Q: The target is the copper chaperone PCu(A)C from Methylosinus.

Target sequence: MICIAAAALTRGEASSPIVVAAARCAPTFAGAKVGSCTLVLRNPGRSADRLVAIATDAADRVEIHSMSVADGVMQMRRLPQGVEIAAGATVDFHDRGYHLMLLDLKEPLTAGGSIDADLFFERAGALPVAFRVEDMER

Starting minibinder: QKLEEKLLEYFKEFMENVKKKDGKEKRKEFEKKLKELEKEILEEDNEEYAMMYFFIQREYLRTR

Folding the sequences together gives this model.
């Protein structure tokens, strides 16, 4: 048991430098093909990293979008290069107007539930994250 | 009224009235407006409009 150092292997994985918090999605109505999620990324490491891709069984593809408002005009723009997280920085998707857009949604995002996703970083590699689906009735 | 125009109008209403601290009564009304728009979003079947809708809805949930 102790030699299974499966704990030791998980210690290597626990050294992942990217910390994820507040991973949440909005619930969807029946038949919706799009979902929206946000999160907070903190990079306590000494080197910059970049979130470059996201995958989930909940949707065919995930895109990172930036939404901004200038003079009452909504601009939605895809970020094909991903999102950089500088060394020691925190990127709060809400503060930046960034959303993870789940496209061609395969199943509804049910309030109170969760979805699993893999976040792919240039340096940190794959990081599994569970997103909570918020409850509209709260 | 076109769906795109409704989405822009609803986003402006959210930013100007619903997001504010004294907007509790307006939040209930706004939530109802979002729910009523769901059918139009489904019928239009336009990915960009759906993204705008869910962006607004997600921002609303954060303020509620």
């Amino acid at each position: 048991m102790i030699c299974i150092a499966a704990a030791a292997l998980t210690r290597g994985e626990a050294s992942s430098p990217i910390v994820v918090a507040a991973a949440r999605c909005a619930p969807t109505f029946a038949g919706a093909k799009v979902g929206s999620c946000t999160l907070v990324l903190r990079n306590p490491g000494r080197s910059a990293d970049r979130l470059v891709a996201i995958a989930t069984d909940a949707a065919d593809r995930v895109e990172i979008h930036s939404m901004s408002v200038a003079d009452g005009v909504m601009q939605m723009r895809r970020l094909p290069q991903g999102v950089e997280i500088a060394a020691g920085a925190t990127v709060d998707f809400h503060d930046r107007g960034y959303h993870l857009m789940l496209l061609d949604l395969k199943e509804p995002l049910t309030a109170g539930g969760s979805i699993d996703a893999d976040l792919f970083f240039e340096r940190a590699g794959a990081l599994p994250v569970a997103f909570r689906v918020e409850d509209m009735e709260r | 009224q076109k769906l795109e125009e409704k989405l822009l109008e609803y986003f402006k209403e959210f930013m100007e009235n619903v997001k504010k601290k004294d907007g509790k009564e307006k939040r209930k009304e706004f939530e109802k407006k979002l729910k009523e728009l769901e059918k139009e979003i489904l019928e239009e079947d336009n990915e960009e409009y759906a993204m705008m809708y869910f962006f607004i809805q997600r921002e609303y949930l954060r303020t509620r």

A: Every structure and outcome here is computed; none comes from a binding measurement.

Q: Assess whether swapping the binder's Ile56 to Leu damages binding.

A: It does; predicted binding suffers. Ile56, in helix 3, rests against target Met74, and the variant has no reliable docked position. Leucine is equally greasy, so shape may matter. The starting design remains the running best.

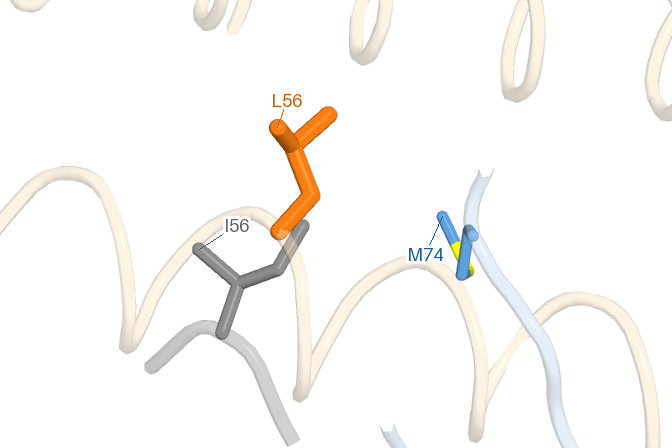
Ile56 to Leu beside target Met74, with the old side chain gray, the new one orange and target residues blue. In every panel, a dashed line is a polar contact in that particular model; the discussion ignores those that don't recur across predictions.

Q: Would Met52 to Glu with Phe55 to Met tighten or loosen the grip?

A: Loosen it, by prediction. Met52 lies against target Met74 and Met76, and Phe55 against target Met67, Met74 and His99. The variant cannot be placed confidently. A charge among methionines could be costly, as could losing the ring.

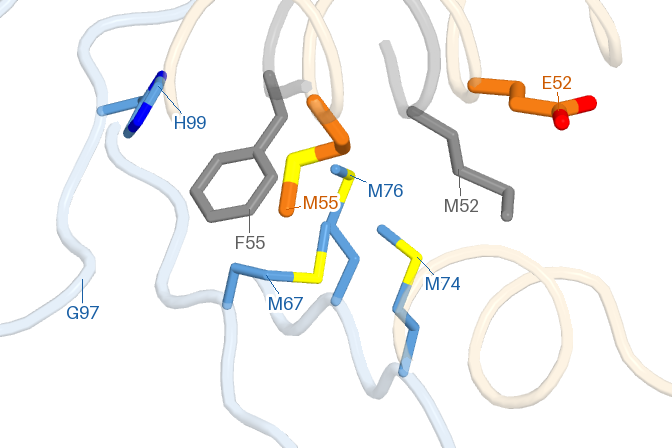
Met52 to Glu and Phe55 to Met, overlaid on the earlier pose, with target Met67, Met74, Met76 and His99.

Q: Could Met51 to Ile with Glu59 to Met give a tighter hold?

A: No, the modelled hold is looser. Met51 touches target His65, Met76, Met101 and Leu103, while Glu59 hydrogen-bonds to target His94 and His99. The variant's placement is uncertain, and either swap could be responsible.

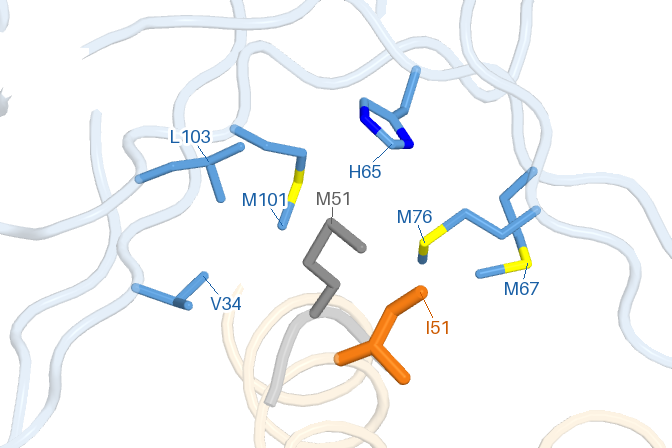
Met51 to Ile, overlaid on the earlier pose, with target His65, Met76, Met101 and Leu103.

Q: If Leu42 to Lys and Arg58 to Asn went in, would the complex be more or less stable?

A: More stable, as computed, and both carry forward. In helix 2, Lys42 keeps leucine's contact with target Phe29 but drops Gly31. Arg58's hydrogen bond to target Thr38 and salt bridge to Glu134 give way to Asn58's bond with the target backbone at Ser36. A short polar side chain may fit better there, though the swaps are not separated.

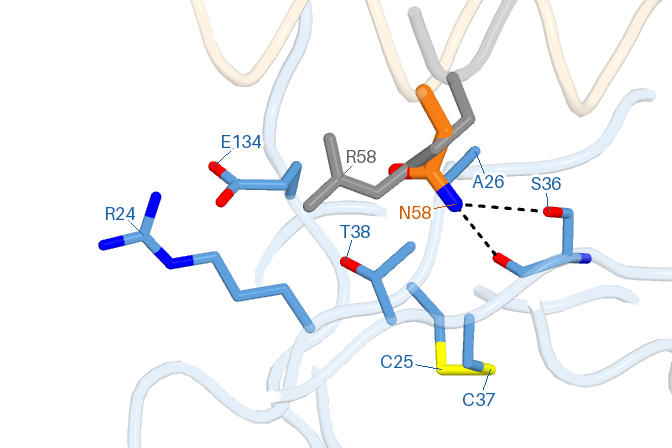
Arg58 to Asn with target Ala26, Ser36, Thr38 and Glu134.

Q: Assess whether Phe55 to Tyr with Arg62 to Ile damages binding.

A: It doesn't; predicted binding improves, and both join the running best. Tyr55 stays against target Met67 and His99, exchanging Gly97 for Met76. Arg62 pairs with target Asp92 but sits near the positive Arg24, whereas Ile62 nestles against target Arg24, Thr38 and His94. Relieving that repulsion may help. Binder Asn58 also gains hydrogen bonds to the target backbone at Arg24 and Ala26.

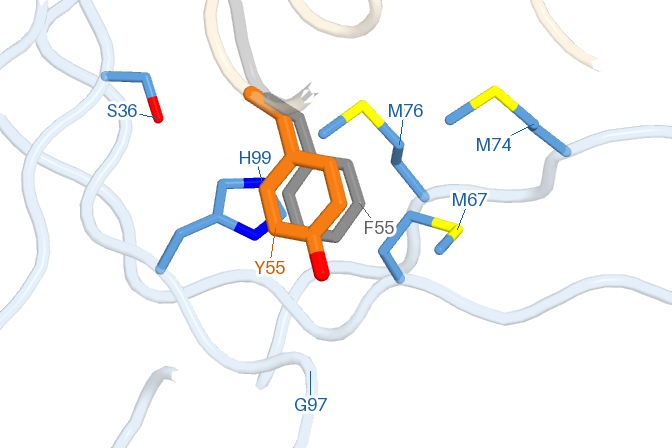
Phe55 to Tyr with target Met67, Met76, Gly97 and His99.

Q: Would Gln57 to Leu tighten or loosen the grip?

A: Tighten it, the prediction says, so Leu57 is kept. Both side chains touch target Ala26 and Pro27, and leucine lets go of Met136. That nonpolar patch plausibly prefers a hydrocarbon to an amide.

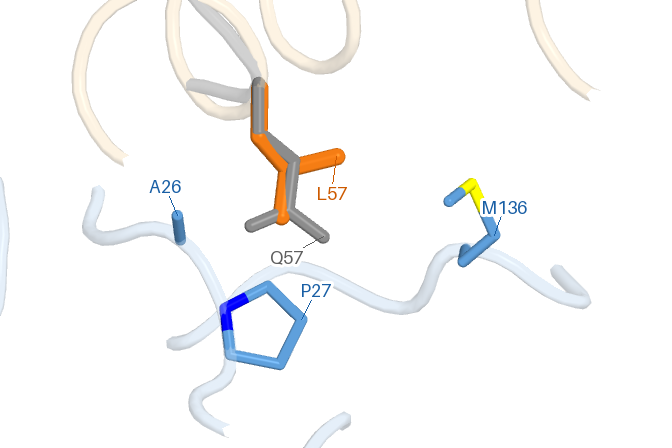
Gln57 to Leu with target Ala26, Pro27 and Met136.

Q: Could Ala50 to Phe with Arg64 to Ile give a tighter hold?

A: No, a far looser hold is predicted. Ala50 only grazes target Val34, while phenylalanine covers it and Phe29. At the binder's tip, Arg64 hydrogen-bonds to the target backbone at Asp135 and Met136; Ile64 bonds instead to Arg138 through its own backbone. Losing that anchor or crowding position 50 could explain the drop.

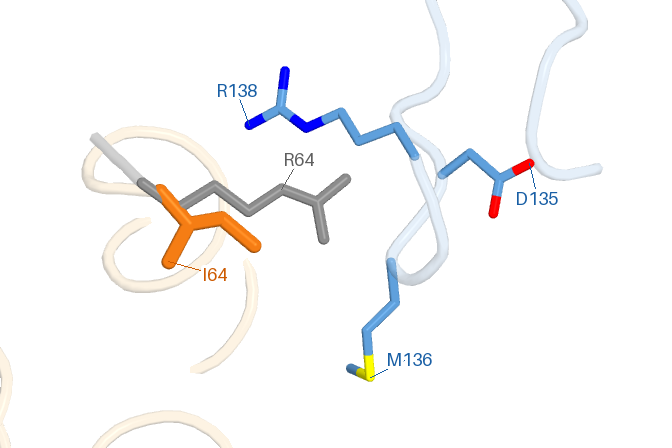
Arg64 to Ile with target Asp135, Met136 and Arg138.

Q: If Tyr55 to Phe and Asn58 to Arg went in, would the complex be more or less stable?

A: Less stable in the model. Phe55 keeps tyrosine's partners and adds target Gly97. Arg58 regains target Thr38 and Glu134 but gives up asparagine's backbone bonds to Arg24 and Ala26. Those bonds may outweigh a salt bridge, though the ring changes too.

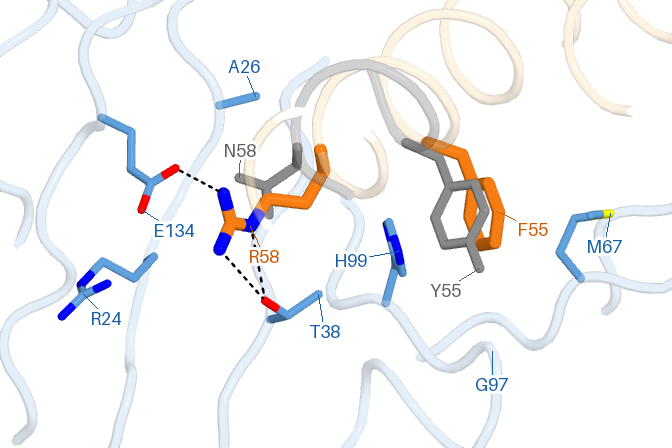
Asn58 to Arg and Tyr55 to Phe with target Arg24, Ala26, Thr38, Met67, Gly97 and Glu134.

Q: Assess whether Phe11 to Val with Arg64 to Ile damages binding.

A: It does; predicted binding suffers badly. Phe11, in helix 1, spans target Met67, Val69 and Met74, but valine reaches only Met74. Ile64 makes no lasting contact. Both large drops share Arg64 to Ile, which casts suspicion on it without isolating it.

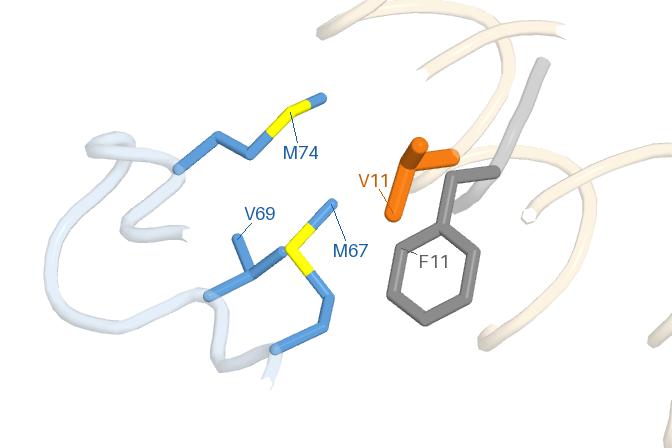
Phe11 to Val with target Met67, Val69 and Met74.

Q: Would Asn58 to Leu with Leu61 to Phe tighten or loosen the grip?

A: The modelled grip loosens. Leu58 touches more of the target, including Ser36, Cys37 and His99, but its side chain cannot form asparagine's hydrogen bonds. Phe61 retains leucine's target partners, Pro27, Glu134 and Met136. Either swap may be to blame.

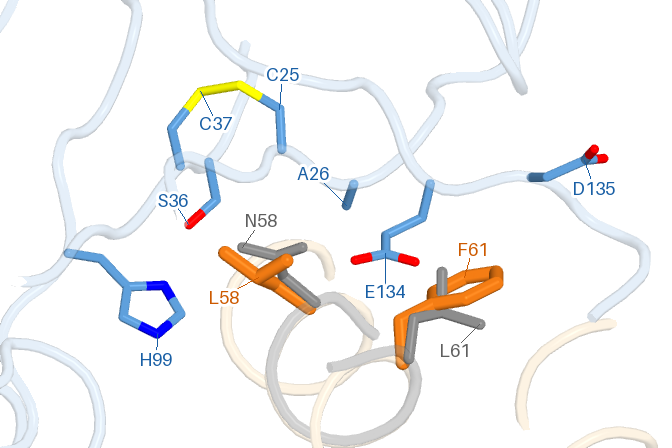
Asn58 to Leu and Leu61 to Phe with target Cys25, Ala26, Ser36, Cys37, His99 and Glu134.

Q: Could Leu61 to Phe alone give a tighter hold?

A: No, the computed hold is looser. The ring adds target Ala26 and Asp135, yet binder Asn58 loses its bond to target Arg24. Extra bulk may unsettle that neighbour, and the previous step's loss cannot be pinned on Leu58.

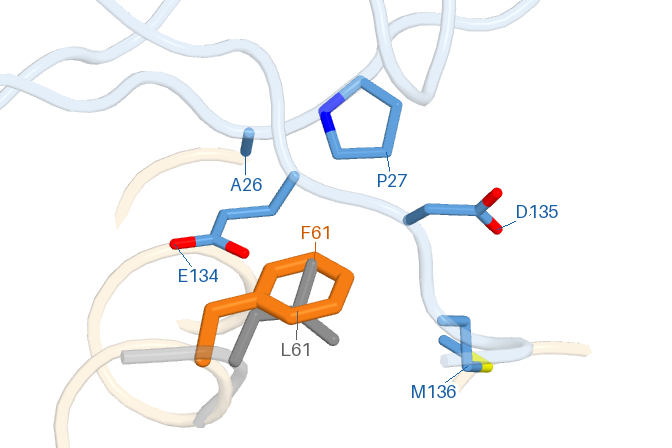
Leu61 to Phe with target Ala26, Pro27, Glu134, Asp135 and Met136.

Q: If Leu7 to Val and Met52 to Lys went in, would the complex be more or less stable?

A: Less stable, by prediction. Position 7 just brushes target Met74 either way. Lys52 stays against target Met74 and Met76 and bonds to the Met74 backbone, but binder Leu8 loses target Val69 and Met74. A charge may suit this greasy patch poorly.

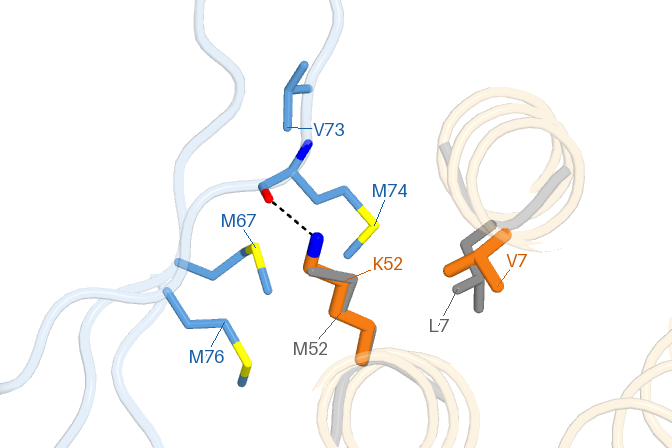
Met52 to Lys and Leu7 to Val with target Met74 and Met76.

Q: Assess whether Leu7 to Phe with Leu57 to Met damages binding.

A: It does; computed binding weakens. Phe7 still only skims target Met74. Met57 keeps target Ala26 but trades Pro27 for Met136. Leucine may fit that spot more snugly, though neither swap is tested alone.

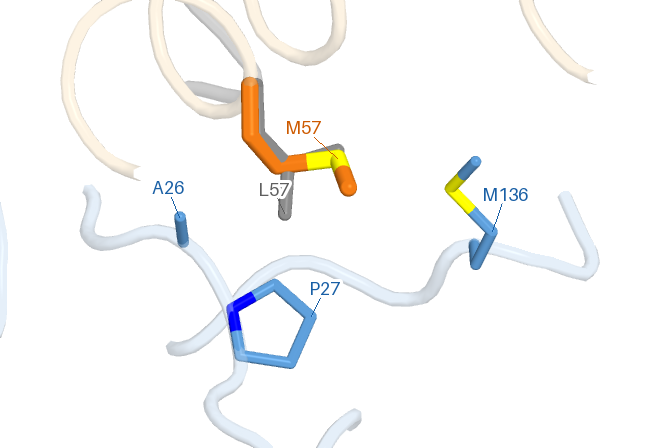
Leu57 to Met with target Ala26, Pro27 and Met136.

Q: Would Met52 to Gln tighten or loosen the grip?

A: It is expected to loosen it. Glutamine keeps target Met74 and Met76 and adds a bond to the Met74 backbone, while binder Asn58 and Ile62 lose their links to target Arg24. Every polar replacement tried here fares worse, suggesting a preference for nonpolar packing.

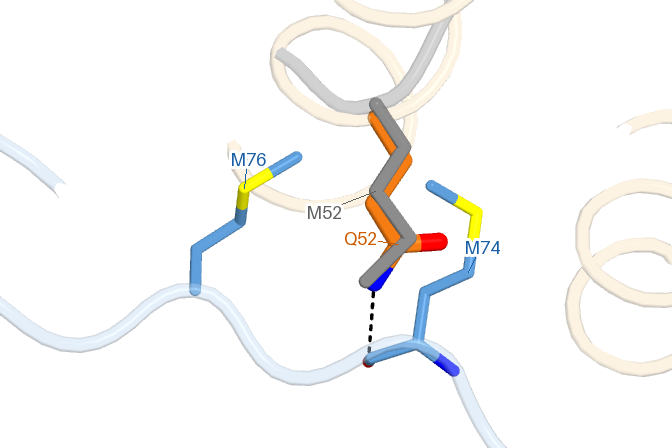
Met52 to Gln with target Met74 and Met76.

Q: Could Glu31 to Asn with Ile62 to Gln give a tighter hold?

A: No, the predicted hold slackens. In helix 2, position 31 shifts from target Met136 to Arg138. Gln62 still touches target Arg24 and hydrogen-bonds to Thr38, but leaves His94. The new bond may not repay the lost packing, though Asn31 could contribute.

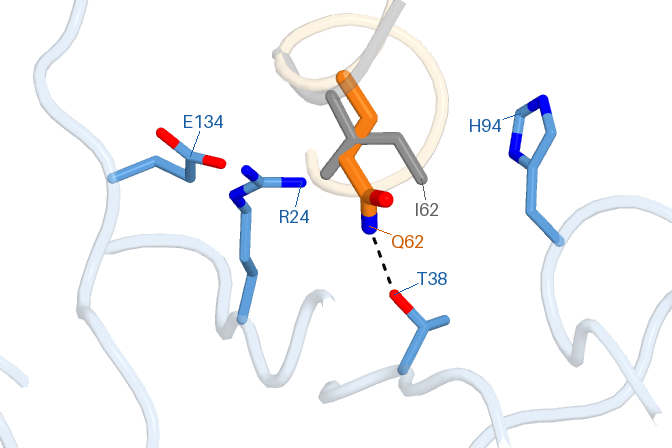
Ile62 to Gln with target Arg24, Thr38 and His94.

Q: If Leu61 to Ile went in, would the complex be more or less stable?

A: Less stable, as modelled. Isoleucine keeps leucine's partners and adds target Ala26, but binder Leu57 loses target Pro27, and Asn58 loses target Cys25 and its Arg24 bond. As with phenylalanine, a different shape seems to disturb the neighbours.

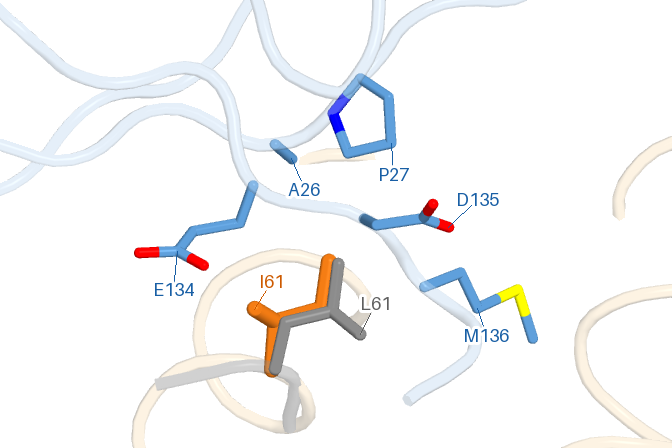
Leu61 to Ile with target Ala26, Pro27, Glu134 and Met136.

Q: Assess whether Ile62 to Lys damages binding.

A: It does; predicted binding declines. Lysine keeps target His94 and forms a salt bridge with Asp92, but abandons Arg24 and Thr38. Together with the arginine and glutamine variants, this suggests that compact nonpolar packing serves better here.

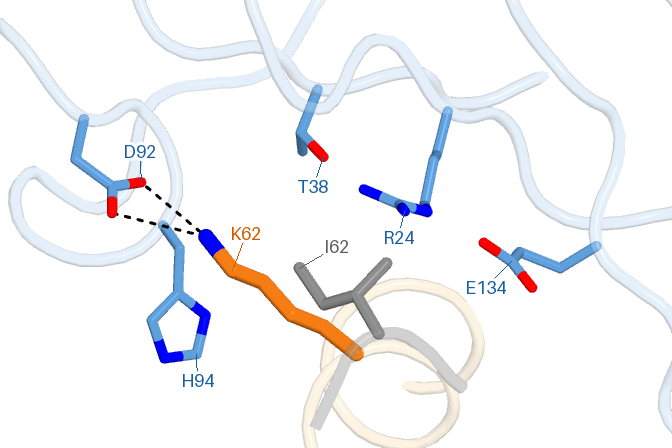
Ile62 to Lys with target Arg24, Thr38, Asp92 and His94.

Q: Which design is best overall?

A: The one carrying Leu42 to Lys, Phe55 to Tyr, Gln57 to Leu, Arg58 to Asn and Arg62 to Ile. It is predicted to bind far better than the start, with a confidently modelled interface.

Final sequence: QKLEEKLLEYFKEFMENVKKKDGKEKRKEFEKKLKELEKEIKEEDNEEYAMMYFYILNEYLITR

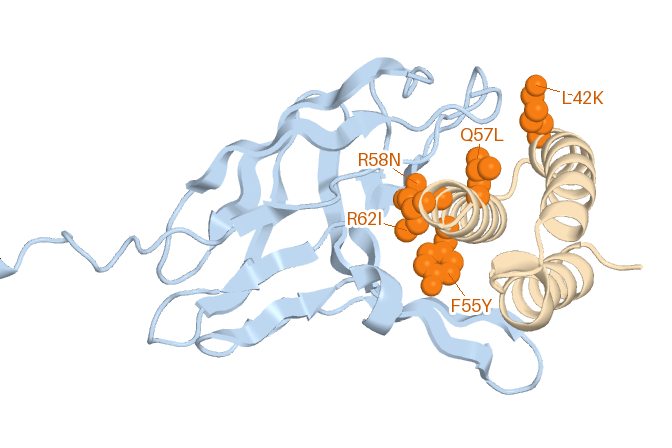
The final complex, with the target pale blue, the binder pale orange and side chains that differ from the start as orange spheres.

Q: What does this target want from a binder?

A: The predictions favor a largely nonpolar helix 3, supported by helix 1. Binder Leu8, Phe11, Met52, Tyr55 and Ile56 cover the target's methionine-rich patch around Met67, Met74 and Met76, while Met51 and Phe54 meet target Val34. Further along, they favor leucine at binder positions 57 and 61, against target Pro27, and isoleucine at 62, against target Arg24, Thr38 and His94.

The favored polar anchors are binder Asn58 and Arg64, both bonding to target backbone, and Glu59, bonding to target His94, although the evidence for each comes from paired swaps.

The predictions discourage polar side chains at 52 and 62, and reshaping Ile56 or Leu61 even conservatively. An added hydrogen bond or salt bridge often fails to pay when it displaces existing contacts.